# Edits to a minibinder against an ArsR family transcriptional regulator

The target is an ArsR family transcriptional regulator from Anoxynatronum.

Target sequence: MDGLFKTLGDQNRLRMINLLRKSKLCVCEMEVILNTTQSNVSRHLARLRSENVITYEKKAQWIYYSIHEDFIKKHHLLFKYLEDFMDQEPLYQDDLKRLQEYESSGENCETLKRHEKKIFAS

Starting binder: NQKEKQKELYIKLFIAHLADYIKTNAKLSKKEKKDALNLLKKIARAYAKLGKKLEKYADELMKIAEEAKSDEEFYKKGIKYLKKILKENQ

Folding the sequences together gives this model.
């Protein structure tokens, strides 16, 4: 099992942390916003869960992820620094712009299930 | 490059994790906390001046973080290694 620092040092996982600190999201939403595959998202979420960085809750048939409150409490300065780092880097700033566009679109986990996950066509 | 940014992030996360441990650890005396936090300030200043020269230490810092069996071991080994870094770069 990877340690906390190795887990937080991965760009893909930081991109997910960046979204999840702002919104509760299911896997398919992160697939669309990050333009990646379900397997890639699920793999990285599993690693984040193993280090207690994220938690989840079920609402009806969907699983929504968020940053674990206990992680923020235990690692207050570390999490603050991560947020400051991501706020200053263009990659993560662009991801938050896509999150805002997604949230304005009216889509959700159910509507994404009904059609292809190509809301952000390149 | 991306590996250099990643090593910079690791060093800063290591320092932040130590600071979190020091501030919340009831077993450390007030003097011990003050001394340890002053050491972290010295490391942060050294990093600001030396930049990439300190990145060579990132792999060992990560090894300490990943291999420590407890927060106490992480702290003891972390503090010892940070003192070594300062001595080598005074």
């Amino acid at each position: 099992m990877d340690g906390l620092f190795k887990t937080l040092g991965d760009q893909n996982r930081l991109r997910m942390i960046n979204l999840l600190r702002k919104s509760k999201l299911c896997v398919c939403e992160m697939e669309v916003i990050l333009n990646t595959t379900q397997s890639n998202v699920s793999r990285h979420l599993a690693r984040l869960r193993s280090e207690n960085v994220i938690t989840y809750e079920k609402k009806a048939q969907w699983i929504y992820y968020s940053i674990h409150e206990d992680f923020i409490k235990k690692h207050h300065l570390l999490f603050k620094y991560l947020e400051d780092f991501m706020d200053q880097e263009p990659l993560y700033q662009d991801d938050l712009k896509r999150l805002q566009e997604y949230e304005s679109s009216g889509e959700n986990c159910e509507t994404l299930k009904r059609h292809e996950k190509k809301i952000f066509a390149s | 490059n991306q590996k250099e940014k990643q090593k910079e992030l690791y060093i800063k996360l290591f320092i932040a994790h130590l600071a979190d441990y020091i501030k919340t650890n009831a077993k450390l005396s007030k003097k011990e906390k003050k001394d340890a936090l002053n050491l972290l300030k010295k490391i942060a200043r050294a990093y600001a001046k030396l930049g990439k020269k300190l990145e060579k230490y990132a792999d060992e810092l990560m090894k300490i973080a990943e291999e420590a069996k407890s927060d106490e071991e992480f702290y003891k080994k972390g503090i010892k290694y940070l003192k070594k870094i300062l001595k080598e770069n005074q």

All structures and binding effects described here are computed predictions, not laboratory measurements.

Step 1. The starting binder, the first template, receives K12→P and A16→L in helix 1. K12 grazes target Y81, and A16 packs against target L77 and L78. Predicted affinity falls, and no reliable binding pose emerges. Proline probably disrupts the helix, though the leucine may also contribute.

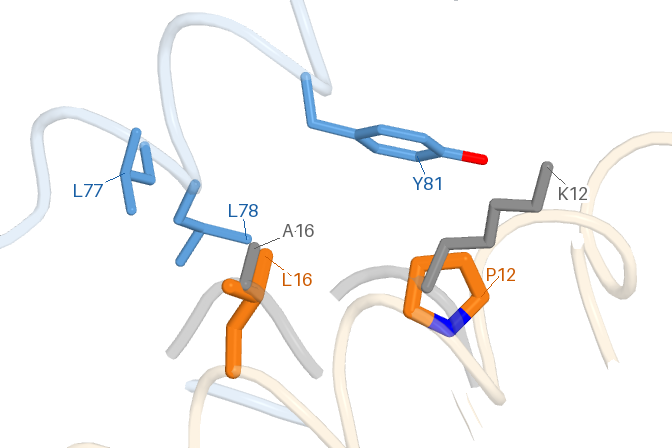
A16→L and K12→P near target L77, L78 and Y81, with old side chains gray, new ones orange and target residues blue. Only one of the repeated predictions is pictured each time, with dashes for its possible hydrogen bonds; the text counts only contacts that most of the models share.

Step 2. L9→S replaces a helix 1 leucine resting on target F85, and M62→V a helix 3 methionine that skims target K6. The predicted loss is large, with no dependable pose. Serine gives up hydrophobic contact and valine favors helices less than methionine, so either could be responsible.

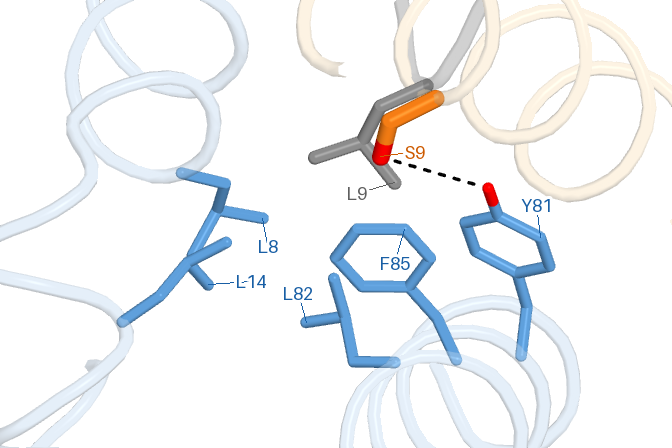
L9→S near target L8, L14, Y81, L82 and F85.

Step 3. A16→H enlarges the side chain facing target L77 and L78. Predicted affinity rises sharply, and this variant becomes the template. H16 keeps both contacts and reaches target Y81, while binder F14 gains contact with target F5. The ring probably covers surface that alanine leaves exposed.

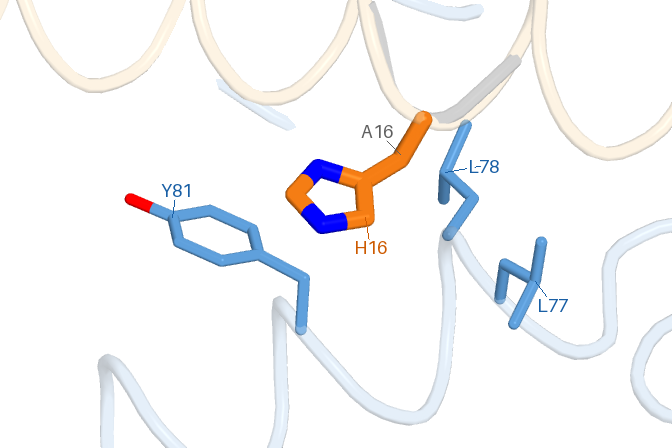
A16→H beside target L77, L78 and Y81.

Step 4. L13→I alters a helix 1 residue nestled among target F5, L8, L78 and L82. The edit is predicted to be neutral and is not kept. Isoleucine touches the same residues, suggesting that this hydrophobic patch accepts either shape. Binder H17 gains a hydrogen bond to target H75 but loses contact with target L78.

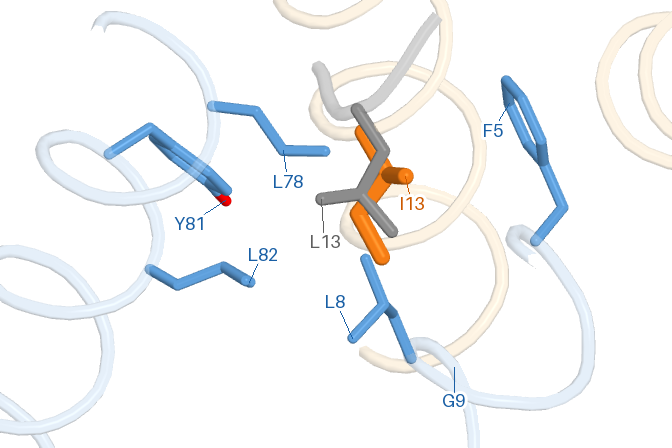
L13→I among target F5, L8, L78 and L82.

Step 5. K12→E reverses a charge lying against target Y81, and L13→G removes the side chain contacting target F5, L8, L78 and L82. The pair is predicted to be severely damaging, and the pose becomes uncertain. Glycine plausibly leaves a cavity and loosens the helix, but its effect cannot be separated from the charge reversal.

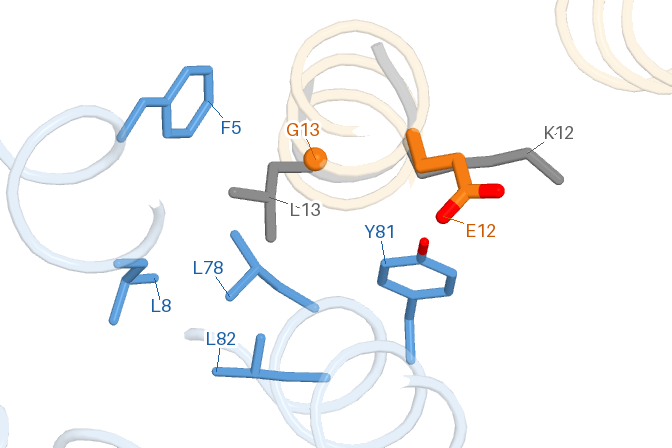
L13→G and K12→E, overlaid on the template's pose, with target F5, L8, L78, Y81 and L82.

Step 6. In helix 4, D71→E lengthens a residue that brushes target K74, and F74→L replaces a ring lying on target F5. The result is a predicted gain, and both edits enter the template. E71 packs against target M1, while binder L74 makes no lasting target contact. Binder A65 gains a backbone hydrogen bond to target M1 and contact with target D2, although binder Y10 leaves target G9. A closer fit to the target's N-terminus may explain the gain, which cannot be assigned to either edit.

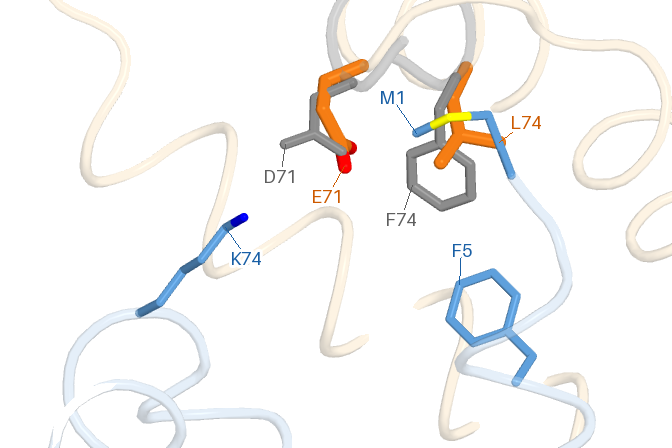
F74→L and D71→E near target M1, F5 and K74.

Step 7. D20→M replaces a helix 1 aspartate that lies against target H75, H76 and L77 and hydrogen-bonds to the backbone of target H76, L77 and L78. Predicted affinity falls steeply, and no credible pose is found. The carboxylate probably caps the start of a target helix, accepting hydrogen bonds from exposed amides in a way methionine cannot.

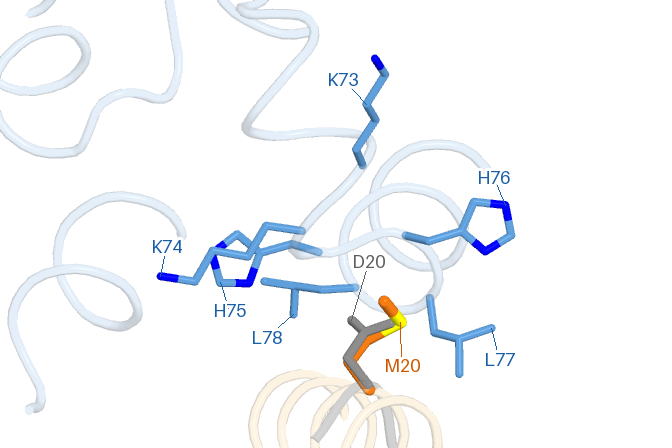
D20→M, overlaid on the template's pose, beside target H75, H76, L77 and L78.

Step 8. H16→A removes the ring touching target L77, L78 and Y81, and D20→Y replaces the aspartate bonded to the target backbone. Together they are predicted to be highly deleterious, leaving the pose unresolved. The first undoes step 3, and the second probably forfeits the helix cap, as in step 7.

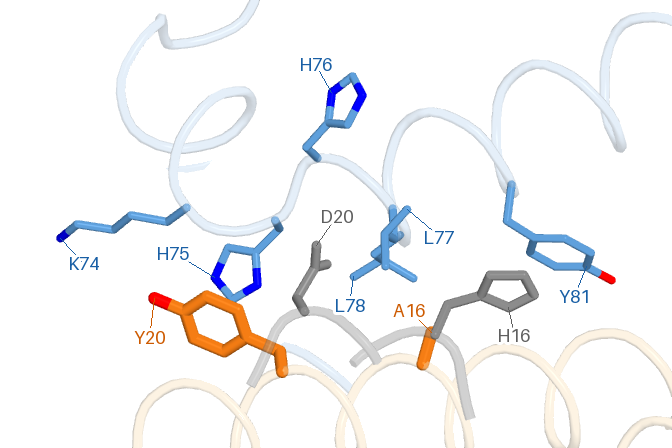
D20→Y and H16→A near target H75, H76, L77, L78 and Y81.

Step 9. L9→Y and K12→R enlarge two residues that touch target Y81, with binder L9 also meeting target G9. A large predicted loss follows. Y9 hydrogen-bonds to the backbone of target L8 and contacts target L14, Y81, L82 and F85, while R12 stays on target Y81. However, binder L13 loses target Y81, and binder A65 loses its backbone bonds to target M1 and D2. The added bulk may shift the binder, costing more than the new contacts repay.

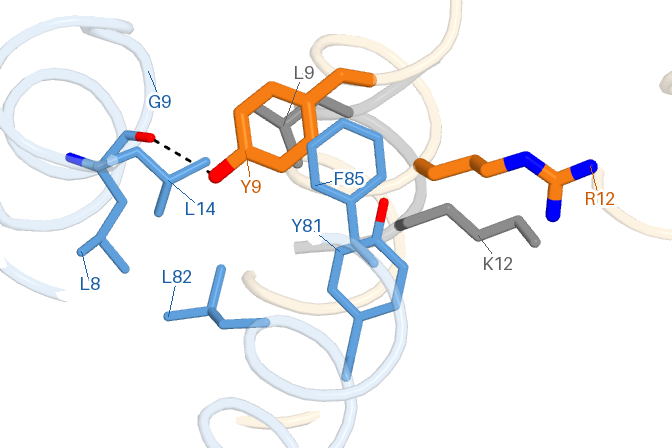
L9→Y and K12→R near target L8, L14, Y81, L82 and F85.

Step 10. L13→I is combined with H17→Y. L13 contacts target F5, L8, L78, Y81 and L82, and H17, one helical turn away, rests on target F5. The combination is predicted to be beneficial and becomes the template. I13 keeps all those contacts except Y81, and Y17 spans target L4, F5 and H75. Binder E66 and E71 form salt bridges with target K6 and K74, respectively. Since L13→I alone is predicted to be neutral on an earlier template, the larger ring is the likelier source of the gain.

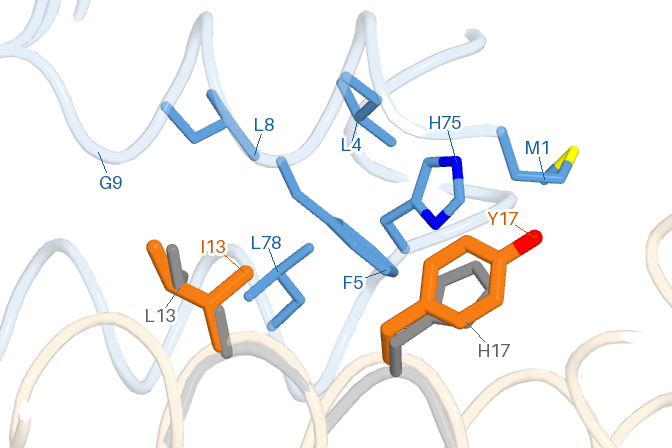
L13→I and H17→Y near target L4, F5, L8, H75 and L78.

Step 11. Y17→F removes the hydroxyl from the ring on target L4, F5 and H75. A68→R changes a loop residue that packs against target M1 and shares a backbone hydrogen bond with it. Predicted affinity falls. F17 retains the ring's contacts, whereas R68 loses M1 and only grazes target D2, so the loop edit is the more plausible cause.

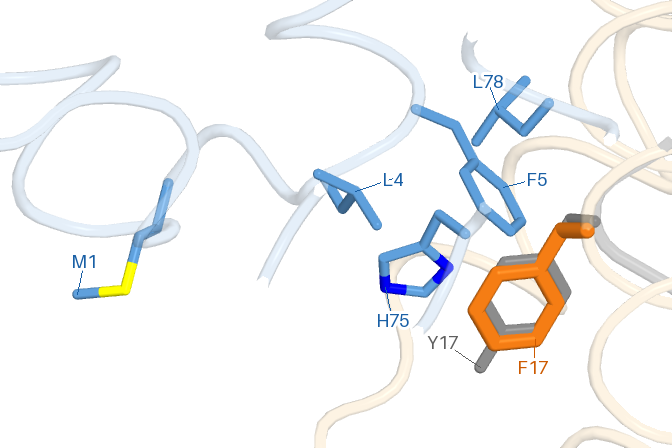
Y17→F near target M1, L4, F5, H75 and L78.

Step 12. Y10→S shortens a helix 1 residue lying on target G9. The edit is predicted to be tolerated, without advantage, and the template stands. S10 has no persistent target contact, and binder L9 also loses target G9, suggesting that covering this glycine matters little.

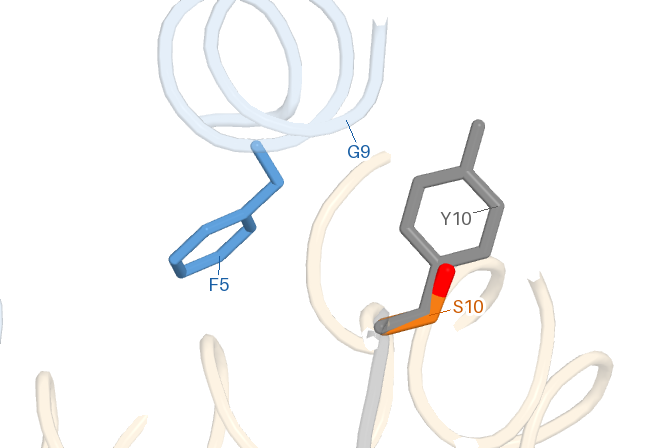
Y10→S near target F5 and G9.

Step 13. A65→I enlarges a helix 3 residue that touches target F5 and forms backbone hydrogen bonds with target M1 and D2. E71→F replaces the glutamate that contacts target M1 and pairs with target K74. Predicted affinity falls markedly. I65 touches target D2 and F5, and F71 stays on target M1, but the backbone bonds and salt bridge disappear, as does binder M62's contact with target F5. Branched isoleucine may prevent close backbone approach, though neither edit is tested alone.

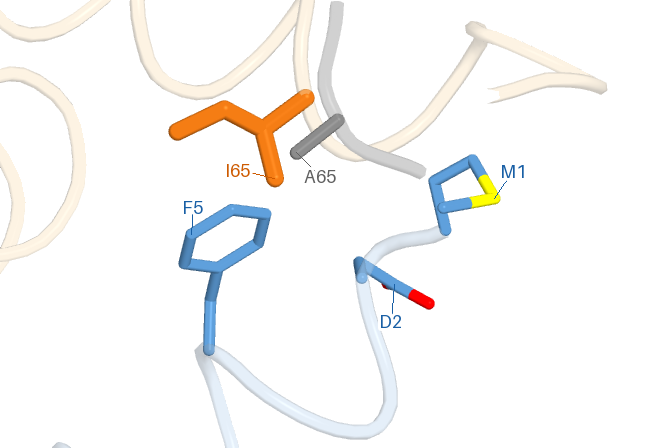
A65→I near target M1, D2 and F5.

Step 14. F14→Y adds a hydroxyl to a helix 1 ring on target F5, and E71→D shortens the glutamate contacting target M1 and K74. Predicted affinity is essentially unchanged, and neither edit is kept. Y14 stays on target F5, while D71 scarcely reaches target M1. The salt bridges to target K74 and K6 are both lost, suggesting that they contribute little.

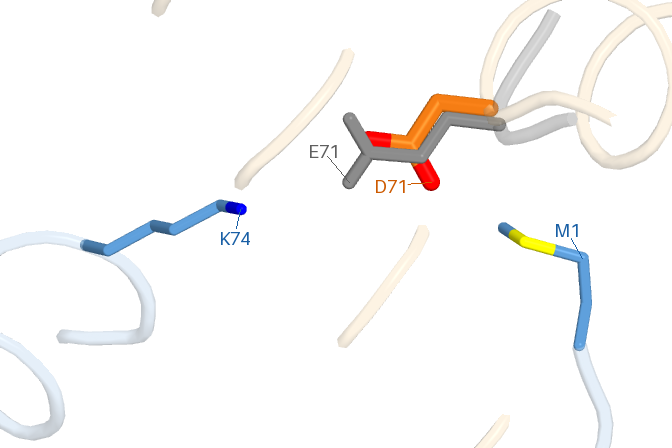
E71→D near target M1 and K74.

Step 15. Y17→F, at the ring on target L4, F5 and H75, is paired with M62→Q, at a methionine on target F5. The pair is predicted to be neutral and is set aside. F17 keeps its contacts and adds target M1, while Q62 only skims target D2 and K6. Binder Y10 now touches target F5 and hydrogen-bonds to target D2. Barring such compensation, the hydroxyl at 17 appears dispensable, which further implicates A68→R in step 11.

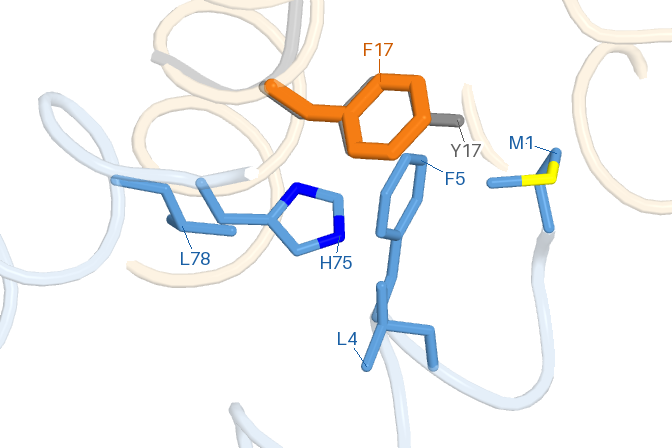
Y17→F beside target M1, L4, F5, H75 and L78.

Step 16. K12→N puts a shorter, uncharged residue where lysine touches target Y81. Predicted affinity holds level, so the template is unchanged. N12 keeps that contact, and binder Y17 gains target L78. The positive charge seems unnecessary.

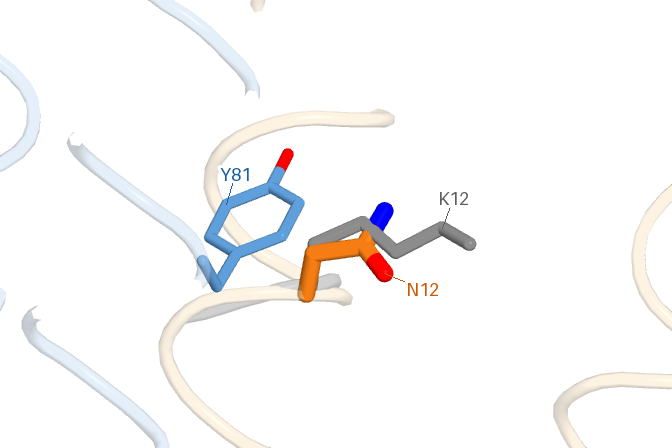
K12→N beside target Y81.

Step 17. K12→N, again at the contact with target Y81, is combined with A48→P in helix 2, where alanine has no stable target contact. The pair is predicted to be advantageous and is adopted. N12 remains on target Y81, P48 makes no sustained contact, and binder Y17 adds target M1 and L78. Comparison with step 16 points to the proline, alone or together with N12, but the contacts do not explain how it helps.

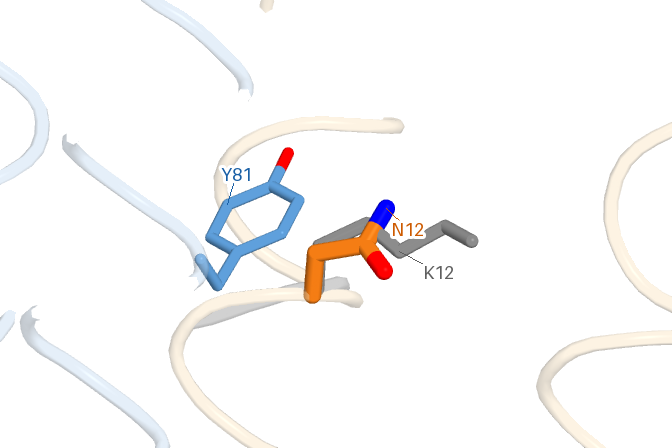
K12→N next to target Y81.

The step 17 variant is the best design overall. It carries K12→N, L13→I, A16→H, H17→Y, A48→P, D71→E and F74→L, with a confidently modelled interface and a large predicted gain over the starting binder.

Final binder: NQKEKQKELYINIFIHYLADYIKTNAKLSKKEKKDALNLLKKIARAYPKLGKKLEKYADELMKIAEEAKSEEELYKKGIKYLKKILKENQ

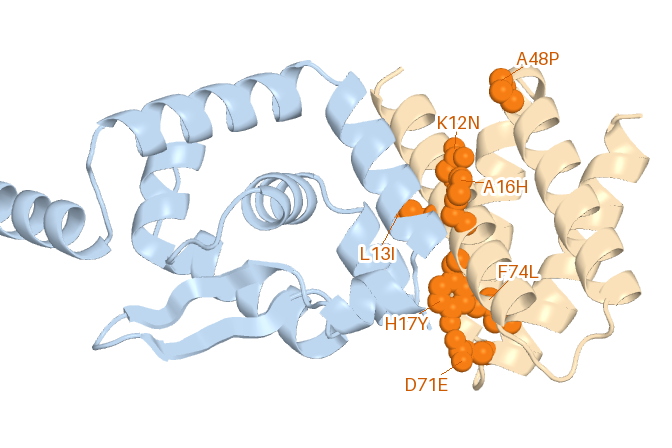
The final complex, with the target pale blue, the binder pale orange and side chains that differ from the start as orange spheres.

The predictions favor a binder whose first helix covers the hydrophobic surface around target F5, L8, L77, L78, Y81 and F85. Along that helix they favor leucine at 9, leucine or isoleucine at 13, histidine at 16 against target L77, L78 and Y81, and tyrosine or phenylalanine at 17 against target L4, F5 and H75. Aspartate at 20 supplies the apparent polar anchor to the backbone of target H76, L77 and L78. Near the target's N-terminus, alanines at binder positions 65 and 68 seem to allow close approach. Binder position 10 and the salt bridges to target K6 and K74 appear less important, and position 12 accepts lysine or asparagine.

The clearest edit to avoid is replacing binder D20 with a bulky uncharged residue. On the weaker evidence of paired edits, the predictions also disfavor proline or glycine within the binding helix, serine or tyrosine at 9, and large side chains at 65 or 68.